# Fitting a minibinder to a transposase domain

The surface this binder covers is mostly helical, with a few loops alongside. It belongs to a transposase InsH N-terminal domain-containing protein from an unclassified Chitinophaga, and the binder is a 70-residue chain with three helices.

Target sequence: MSTSDRRIIIATVNWFNEIADANPQIRRLVRYTKAWCDYREFARVDKKMPSGLVLTILVVNNFYSHDRDDIALKETMVNMEYTLSKNFSCGRPTPEQGENLLSSYTNKDYFMKCLSDFISNAKEALKESNGVNACAHWQKNFGDRFPCHLAKNETGNNTATVGLFTGASTNRPWGLKI

Starting binder: MKSLLEELIEEFIEYLKRRIPSFKTPDDVFDAFLDGEFFVESNEELKKYKPEFEKYFDIFVDLFLKKFKK

Predicted structure:
Amino acid sequence: MSTSDRRIIIATVNWFNEIADANPQIRRLVRYTKAWCDYREFARVDKKMPSGLVLTILVVNNFYSHDRDDIALKETMVNMEYTLSKNFSCGRPTPEQGENLLSSYTNKDYFMKCLSDFISNAKEALKESNGVNACAHWQKNFGDRFPCHLAKNETGNNTATVGLFTGASTNRPWGLKI
Amino acid sequence: MKSLLEELIEEFIEYLKRRIPSFKTPDDVFDAFLDGEFFVESNEELKKYKPEFEKYFDIFVDLFLKKFKK
Repeated sequence: MSTSDRRIIIATVNWFNEIADANPQIRRLVRYTKAWCDYREFARVDKKMPSGLVLTILVVNNFYSHDRDDIALKETMVNMEYTLSKNFSCGRPTPEQGENLLSSYTNKDYFMKCLSDFISNAKEALKESNGVNACAHWQKNFGDRFPCHLAKNETGNNTATVGLFTGASTNRPWGLKI
Repeated sequence: MKSLLEELIEEFIEYLKRRIPSFKTPDDVFDAFLDGEFFVESNEELKKYKPEFEKYFDIFVDLFLKKFKK
């Protein structure tokens, strides 16, 4: 049994839980980002997205806090796009800081295109004043599993998608995808 | 008679068993635990069990390391 492997696993979990326990929005944004990437992998089974650990680190490092999850997610993804366009890398934060977790990742162009599309769809959703219309734009990022049946058909309510993100976070991931 | 916590743990263990064959690195263990923690935290009936769910982390690490031992 490798002591190094156990130490890496435990340190990584402790690192993230400390951050996410202090700021629960980070944990929600990580879940939303993983759901997006799961959808993109479903749409293109030949194009793998980055690992769940990479996505977690990218969200933490680019986090934008906002009372609304949909705005926080969009701004976090904008920050992520800028950072990765300057240097497409993801450093391991602990225990052996500095390892580039993207050094062997081969689908950079696909990932960056998907990220650009995500941001475009998120911007269109945030412009919408009707919850059903806003949800249609978000569904482009998350697929048919995004709970648009919960969207309110109310003109003039530009915060309508906040409830939809809450609904998405309550789905049981292993009950549906196993 | 099974409690809600026992049912949750059984479901999570079955999920892990299906995922463990595809694991390649220790980072995959982190990813699987994150999915479990999201489920527990996002379910109103289950979120009070988060500390107990986290106790199973050591069991999962041991199962993973057994895969690489053999």

Every structure and binding change here comes from computer modelling, with nothing measured. Each mutant is made from the best binder so far, the incumbent, and compared with it.

## The middle helix and its neighbors

Q: The starting binder has no reliable pose, so its L8 and F33 have no known partners. Would you expect L8I with F33Y to loosen its hold?

A: No, the predicted hold tightens, and both mutations are kept. Binder I8 only grazes target I178, while Y33 rests against target V13 and hydrogen-bonds to N17. Tyrosine's added hydroxyl may help settle the pose, though neither mutation is tested alone.

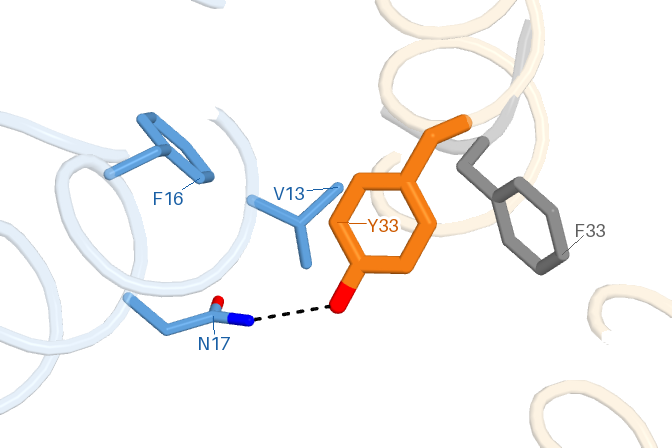
F33Y near target V13, F16 and N17, with the old side chain gray, the new one orange and target residues blue. Throughout, dashed lines are the polar contacts of just the one model drawn; only those that persist from model to model count as bonds in the text.

Q: Binder E37 forms a salt bridge with target R27, and F38 lies against target V30, R31 and K34. Tighter or looser binding after E37K with F38Y?

A: Much looser, the model predicts, with no dependable pose. Lysine would face a like charge, and the hydroxyl might crowd a snug site; either could be responsible.

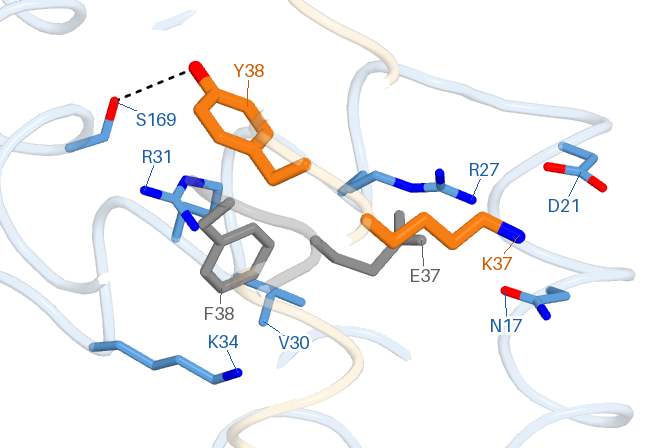
E37K and F38Y with target R27, V30, R31 and K34.

Q: Binder D27 touches target L53 and pairs with R92, while D31 hydrogen-bonds to the backbone of target G52. What is the impact of D27I with D31Y on binding strength?

A: Predicted strength falls sharply, and the pose becomes uncertain. Removing both carboxylates probably costs polar contacts that hydrophobic bulk cannot replace.

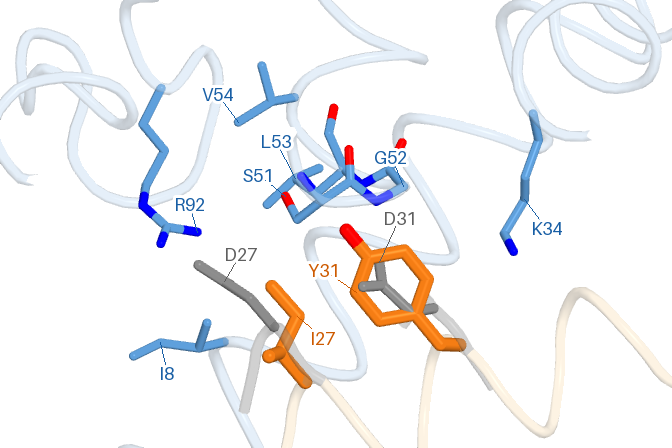
D27I and D31Y, overlaid on the incumbent's pose, near target K34, G52, L53 and R92.

Q: If D27N alone were made, at that contact with target L53 and R92, would the binder lose grip?

A: Yes, its modelled grip loosens, and no convincing pose emerges. Asparagine keeps aspartate's size but lacks its charge, suggesting that the salt bridge matters.

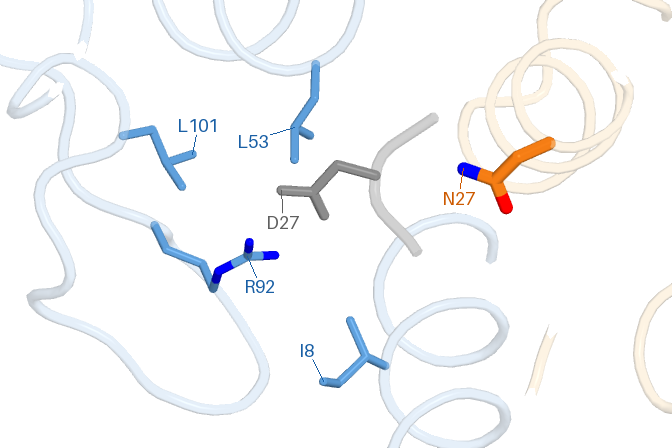
D27N, overlaid on the incumbent's pose, near target L53 and R92.

Q: Binder D27 pairs with target R92, whereas K50, in helix 3, sits near the like charge of target R27. True or false: D27E with K50R would favor binding.

A: True, by a large predicted margin, and both mutations carry forward. E27 keeps the L53 contact and R92 salt bridge, while R50 has no consistent partner in this pose. Binder F12, Y15 and E41 gain contacts with target I178, K177 and R27 respectively, and S42 leaves target T170. Glutamate may reach R92 more comfortably, but the credit belongs to the pair.

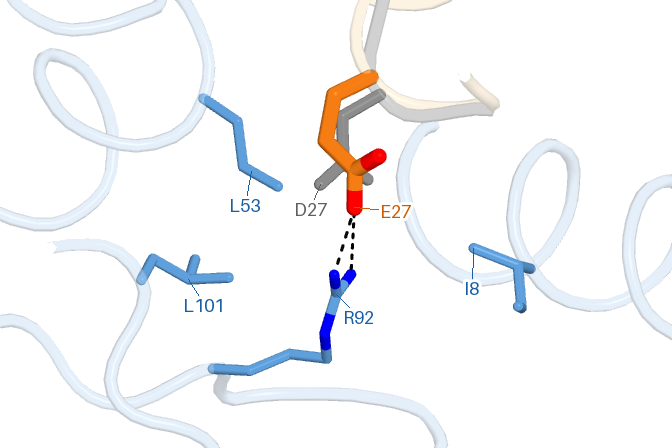
D27E beside target L53 and R92.

Q: Binder P26 nestles against target D5, I8 and I9, and D31 engages target K34 and the G52 backbone. Would you expect P26I with D31E to loosen the hold?

A: Yes, the predicted hold is far weaker, and the model cannot place the binder reliably. Both replacements are larger and may overfill close-fitting sites.

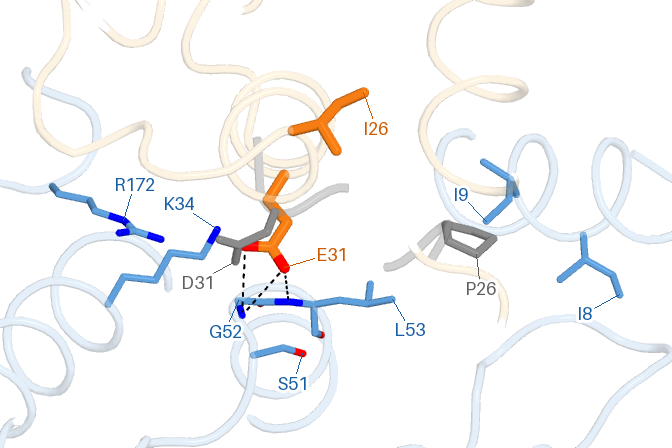
P26I and D31E among target I8, I9, K34 and G52.

## The N-terminus and the central contacts

Q: Binder M1 makes no lasting contact with the target. Tighter or looser after M1G?

A: Looser, according to the prediction. Glycine finds no partner either. Binder F12 and Y15 move from target I178 to W174, where F39 joins them, and D31 loses its salt bridge to target K34. That loss may matter, but the contacts do not show why a remote mutation causes it.

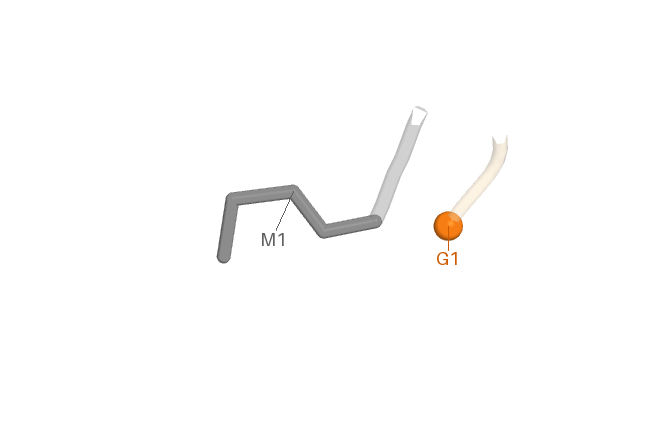
M1G, with the old binder overlaid on the new pose and no target residue close enough to draw.

Q: Binder E11 forms a salt bridge with target R172, and F57 leans on target V13. How does E11D with F57T affect binding strength?

A: Computed strength drops steeply, leaving no trustworthy pose. The shorter acid may fall short of the arginine, and threonine gives up most of the ring's hydrophobic surface. Their effects cannot be separated.

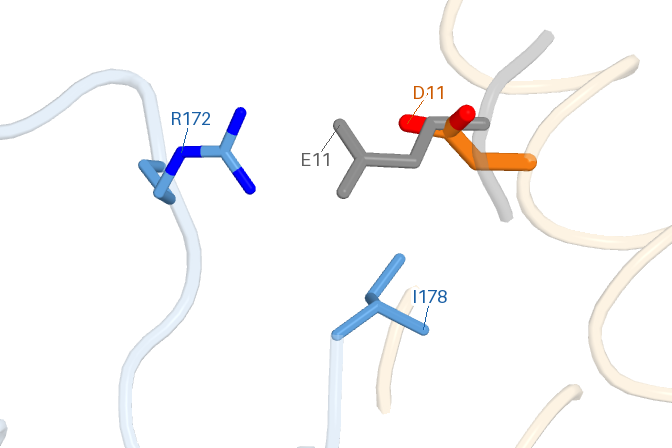
E11D, overlaid on the incumbent's pose, near target R172 and I178.

Q: Binder D31 bridges to target K34 and hydrogen-bonds to the G52 backbone. If D31E were made by itself, would the binder lose grip?

A: Yes, its predicted grip loosens greatly. E31 nevertheless keeps both interactions and also presses against K34, so the contacts do not explain the loss. Perhaps the extra methylene strains a fit that suits aspartate. This mutation could account for the earlier loss alongside P26I.

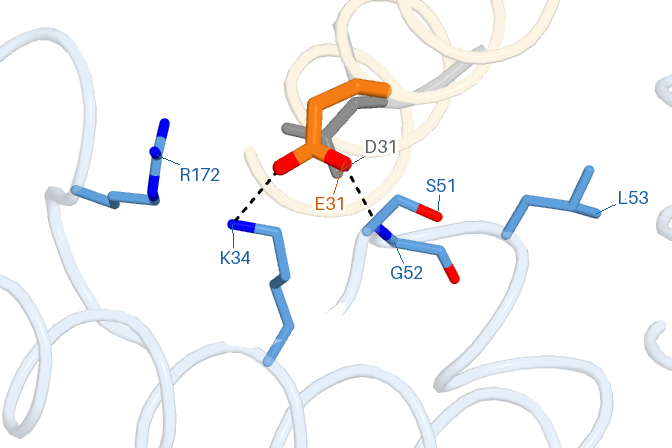
D31E with target K34, S51, G52 and L53.

Q: Binder V29 touches target I9, and F30 sits among target T12, V13, F16 and L53. True or false: V29I with F30M would favor binding.

A: False; it is predicted to disfavor binding strongly, and the pose is left in doubt. Flexible methionine may fill this hydrophobic patch less well than a flat ring, or isoleucine may crowd its neighbor.

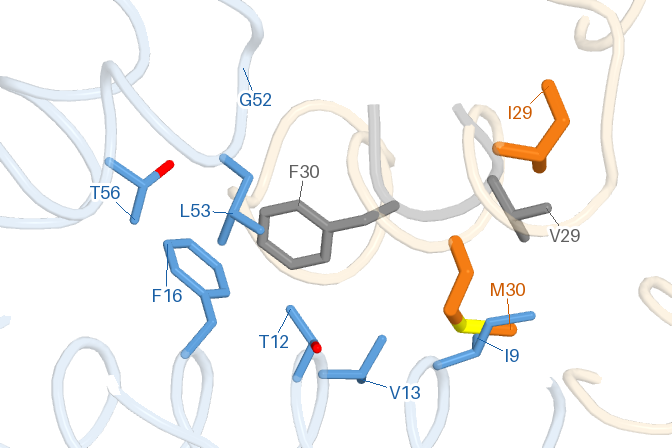
V29I and F30M, overlaid on the incumbent's pose, near target I9, T12, V13, F16 and L53.

## Helix 3 and the surrounding interface

Q: Binder L65 rests against target R6. Would you expect L65V to loosen the hold?

A: No, the modelled hold tightens, and this mutant becomes the incumbent. V65 still meets R6, and binder F30 gains target G52. Binder F12 and Y15 settle on target W174, giving up I178 and, for Y15, K177. The smaller side chain may let the binder seat better. The W174 contacts alone cannot explain the gain, since M1G also makes them.

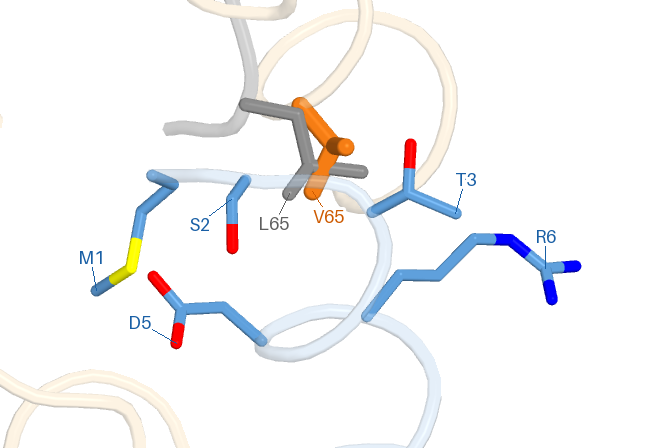
L65V near target M1, T3, D5 and R6.

Q: Binder F23, in a loop, just brushes target M1, while P26 fits against target D5, I8 and I9. Tighter or looser after F23W with P26D?

A: Far looser in the prediction, with no settled pose. Tryptophan adds bulk, and aspartate brings a charge to a partly hydrophobic patch; either might interfere.

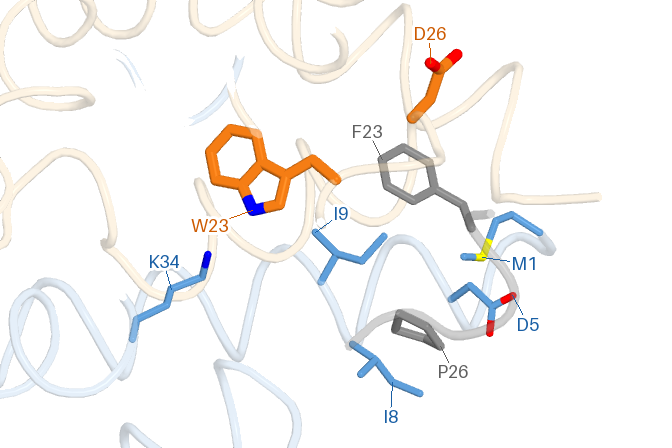
F23W and P26D, overlaid on the incumbent's pose, near target M1, D5, I8 and I9.

Q: What does P26D alone, facing target D5, I8 and I9, do to binding strength?

A: Predicted strength again falls sharply and the pose is unreliable, so F23W is not needed for the damage. Aspartate probably suits neither the isoleucines nor the acidic D5, and proline's rigid ring may also help shape helix 2.

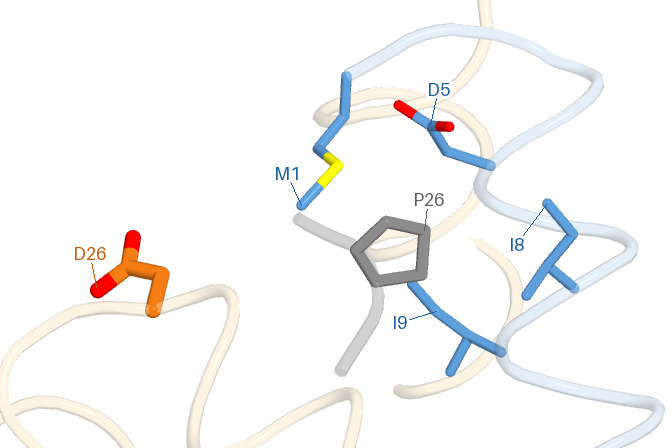
P26D, overlaid on the incumbent's pose, near target D5, I8 and I9.

Q: Binder F57 now lies against target I9. If F57Y were made, would the binder lose grip?

A: Yes, the computed grip is much weaker. Y57 contacts target V13 instead, binder V61 loses target I9, and E37 loses target F16. The hydroxyl may be hard to accommodate among hydrophobic residues, nudging the helices out of place.

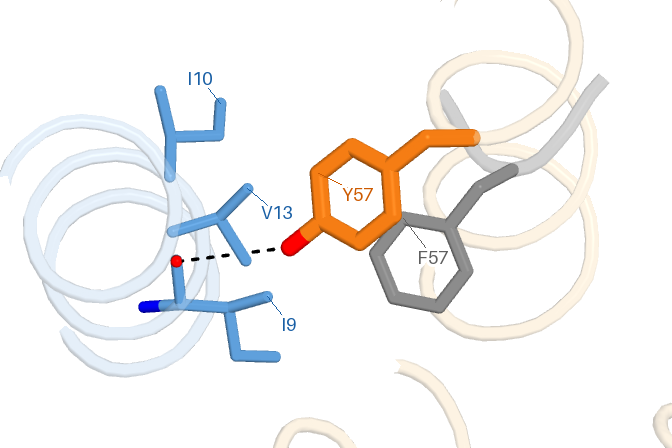
F57Y beside target I9, I10 and V13.

Q: Binder R18 hydrogen-bonds to the backbone of target W174, and E27 touches target L53 and pairs with R92. True or false: R18E with E27N would favor binding.

A: False; predicted binding suffers heavily. E18 has no stable partner, and N27 keeps L53 but only hydrogen-bonds to R92. Binder D31 gains contacts with target G52 and L53 but loses its K34 salt bridge, and Y33 trades packing on target F16 for N17. Weaker charge pairing is a plausible cause, consistent with D27N, though R18E may contribute.

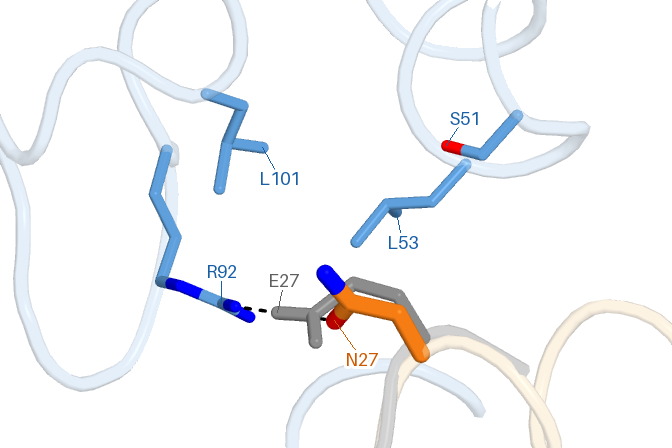
E27N near target S51, L53 and R92.

Q: Binder I8 makes only glancing contact with target W174. Would you expect I8W to loosen the hold?

A: No, the predicted hold is about the same, and the incumbent stays. W8 finds no regular partner. Binder F12 and Y15 leave target W174, and F30 leaves G52. Binder Y15 reaches target I178, Y33 packs against N17, and E37 nears the like-charged D21. Position 8 seems peripheral, and these shifts may roughly cancel.

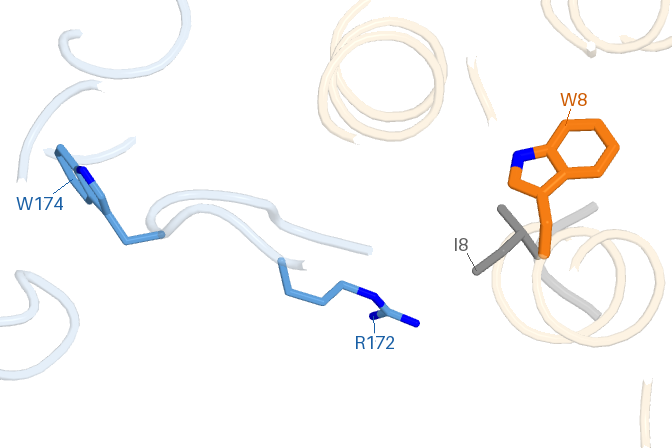
I8W near target R172 and W174.

## What the target wants

The best design carries L8I, D27E, F33Y, K50R and L65V. It has a confidently modelled interface and is predicted to bind far better than the start.

Final binder: MKSLLEEIIEEFIEYLKRRIPSFKTPEDVFDAYLDGEFFVESNEELKKYRPEFEKYFDIFVDLFVKKFKK

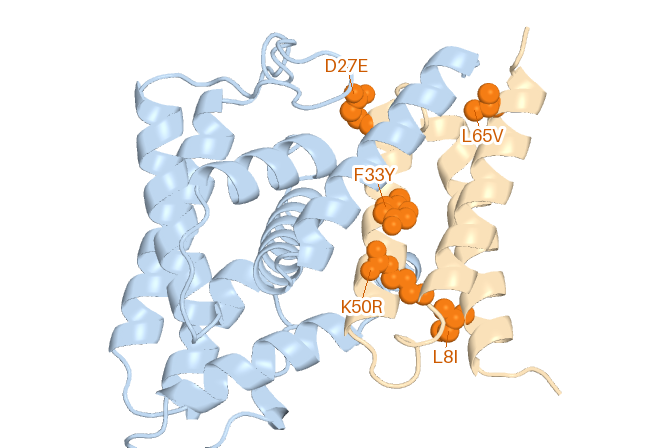
The final complex, with the target pale blue, the binder pale orange and side chains that differ from the start as orange spheres.

The predictions favor a hydrophobic center on helix 2. Binder P26 and V29 cover target I9, while F30, Y33, L34 and F38 surround target F16, with Y33 also hydrogen-bonding to N17. Most of these are tested only in pairs, and L34 not at all.

Around that center, the model favors acids facing the target's basic residues: glutamate at binder 27 for R92, aspartate at 31 for K34, and glutamate at 37 for R27. On helix 3, it prefers phenylalanine at 57 against target I9 and a compact valine at 65 against R6, while R50 ends up meeting target N17 and D21. Binder F12, Y15, R18 and F39 gather at target W174.

The single mutations argue against removing the charge at binder 27, lengthening the acid at 31, placing aspartate at 26, adding a hydroxyl at 57 or trimming M1 to glycine. Extra bulk at 8 brings no predicted benefit.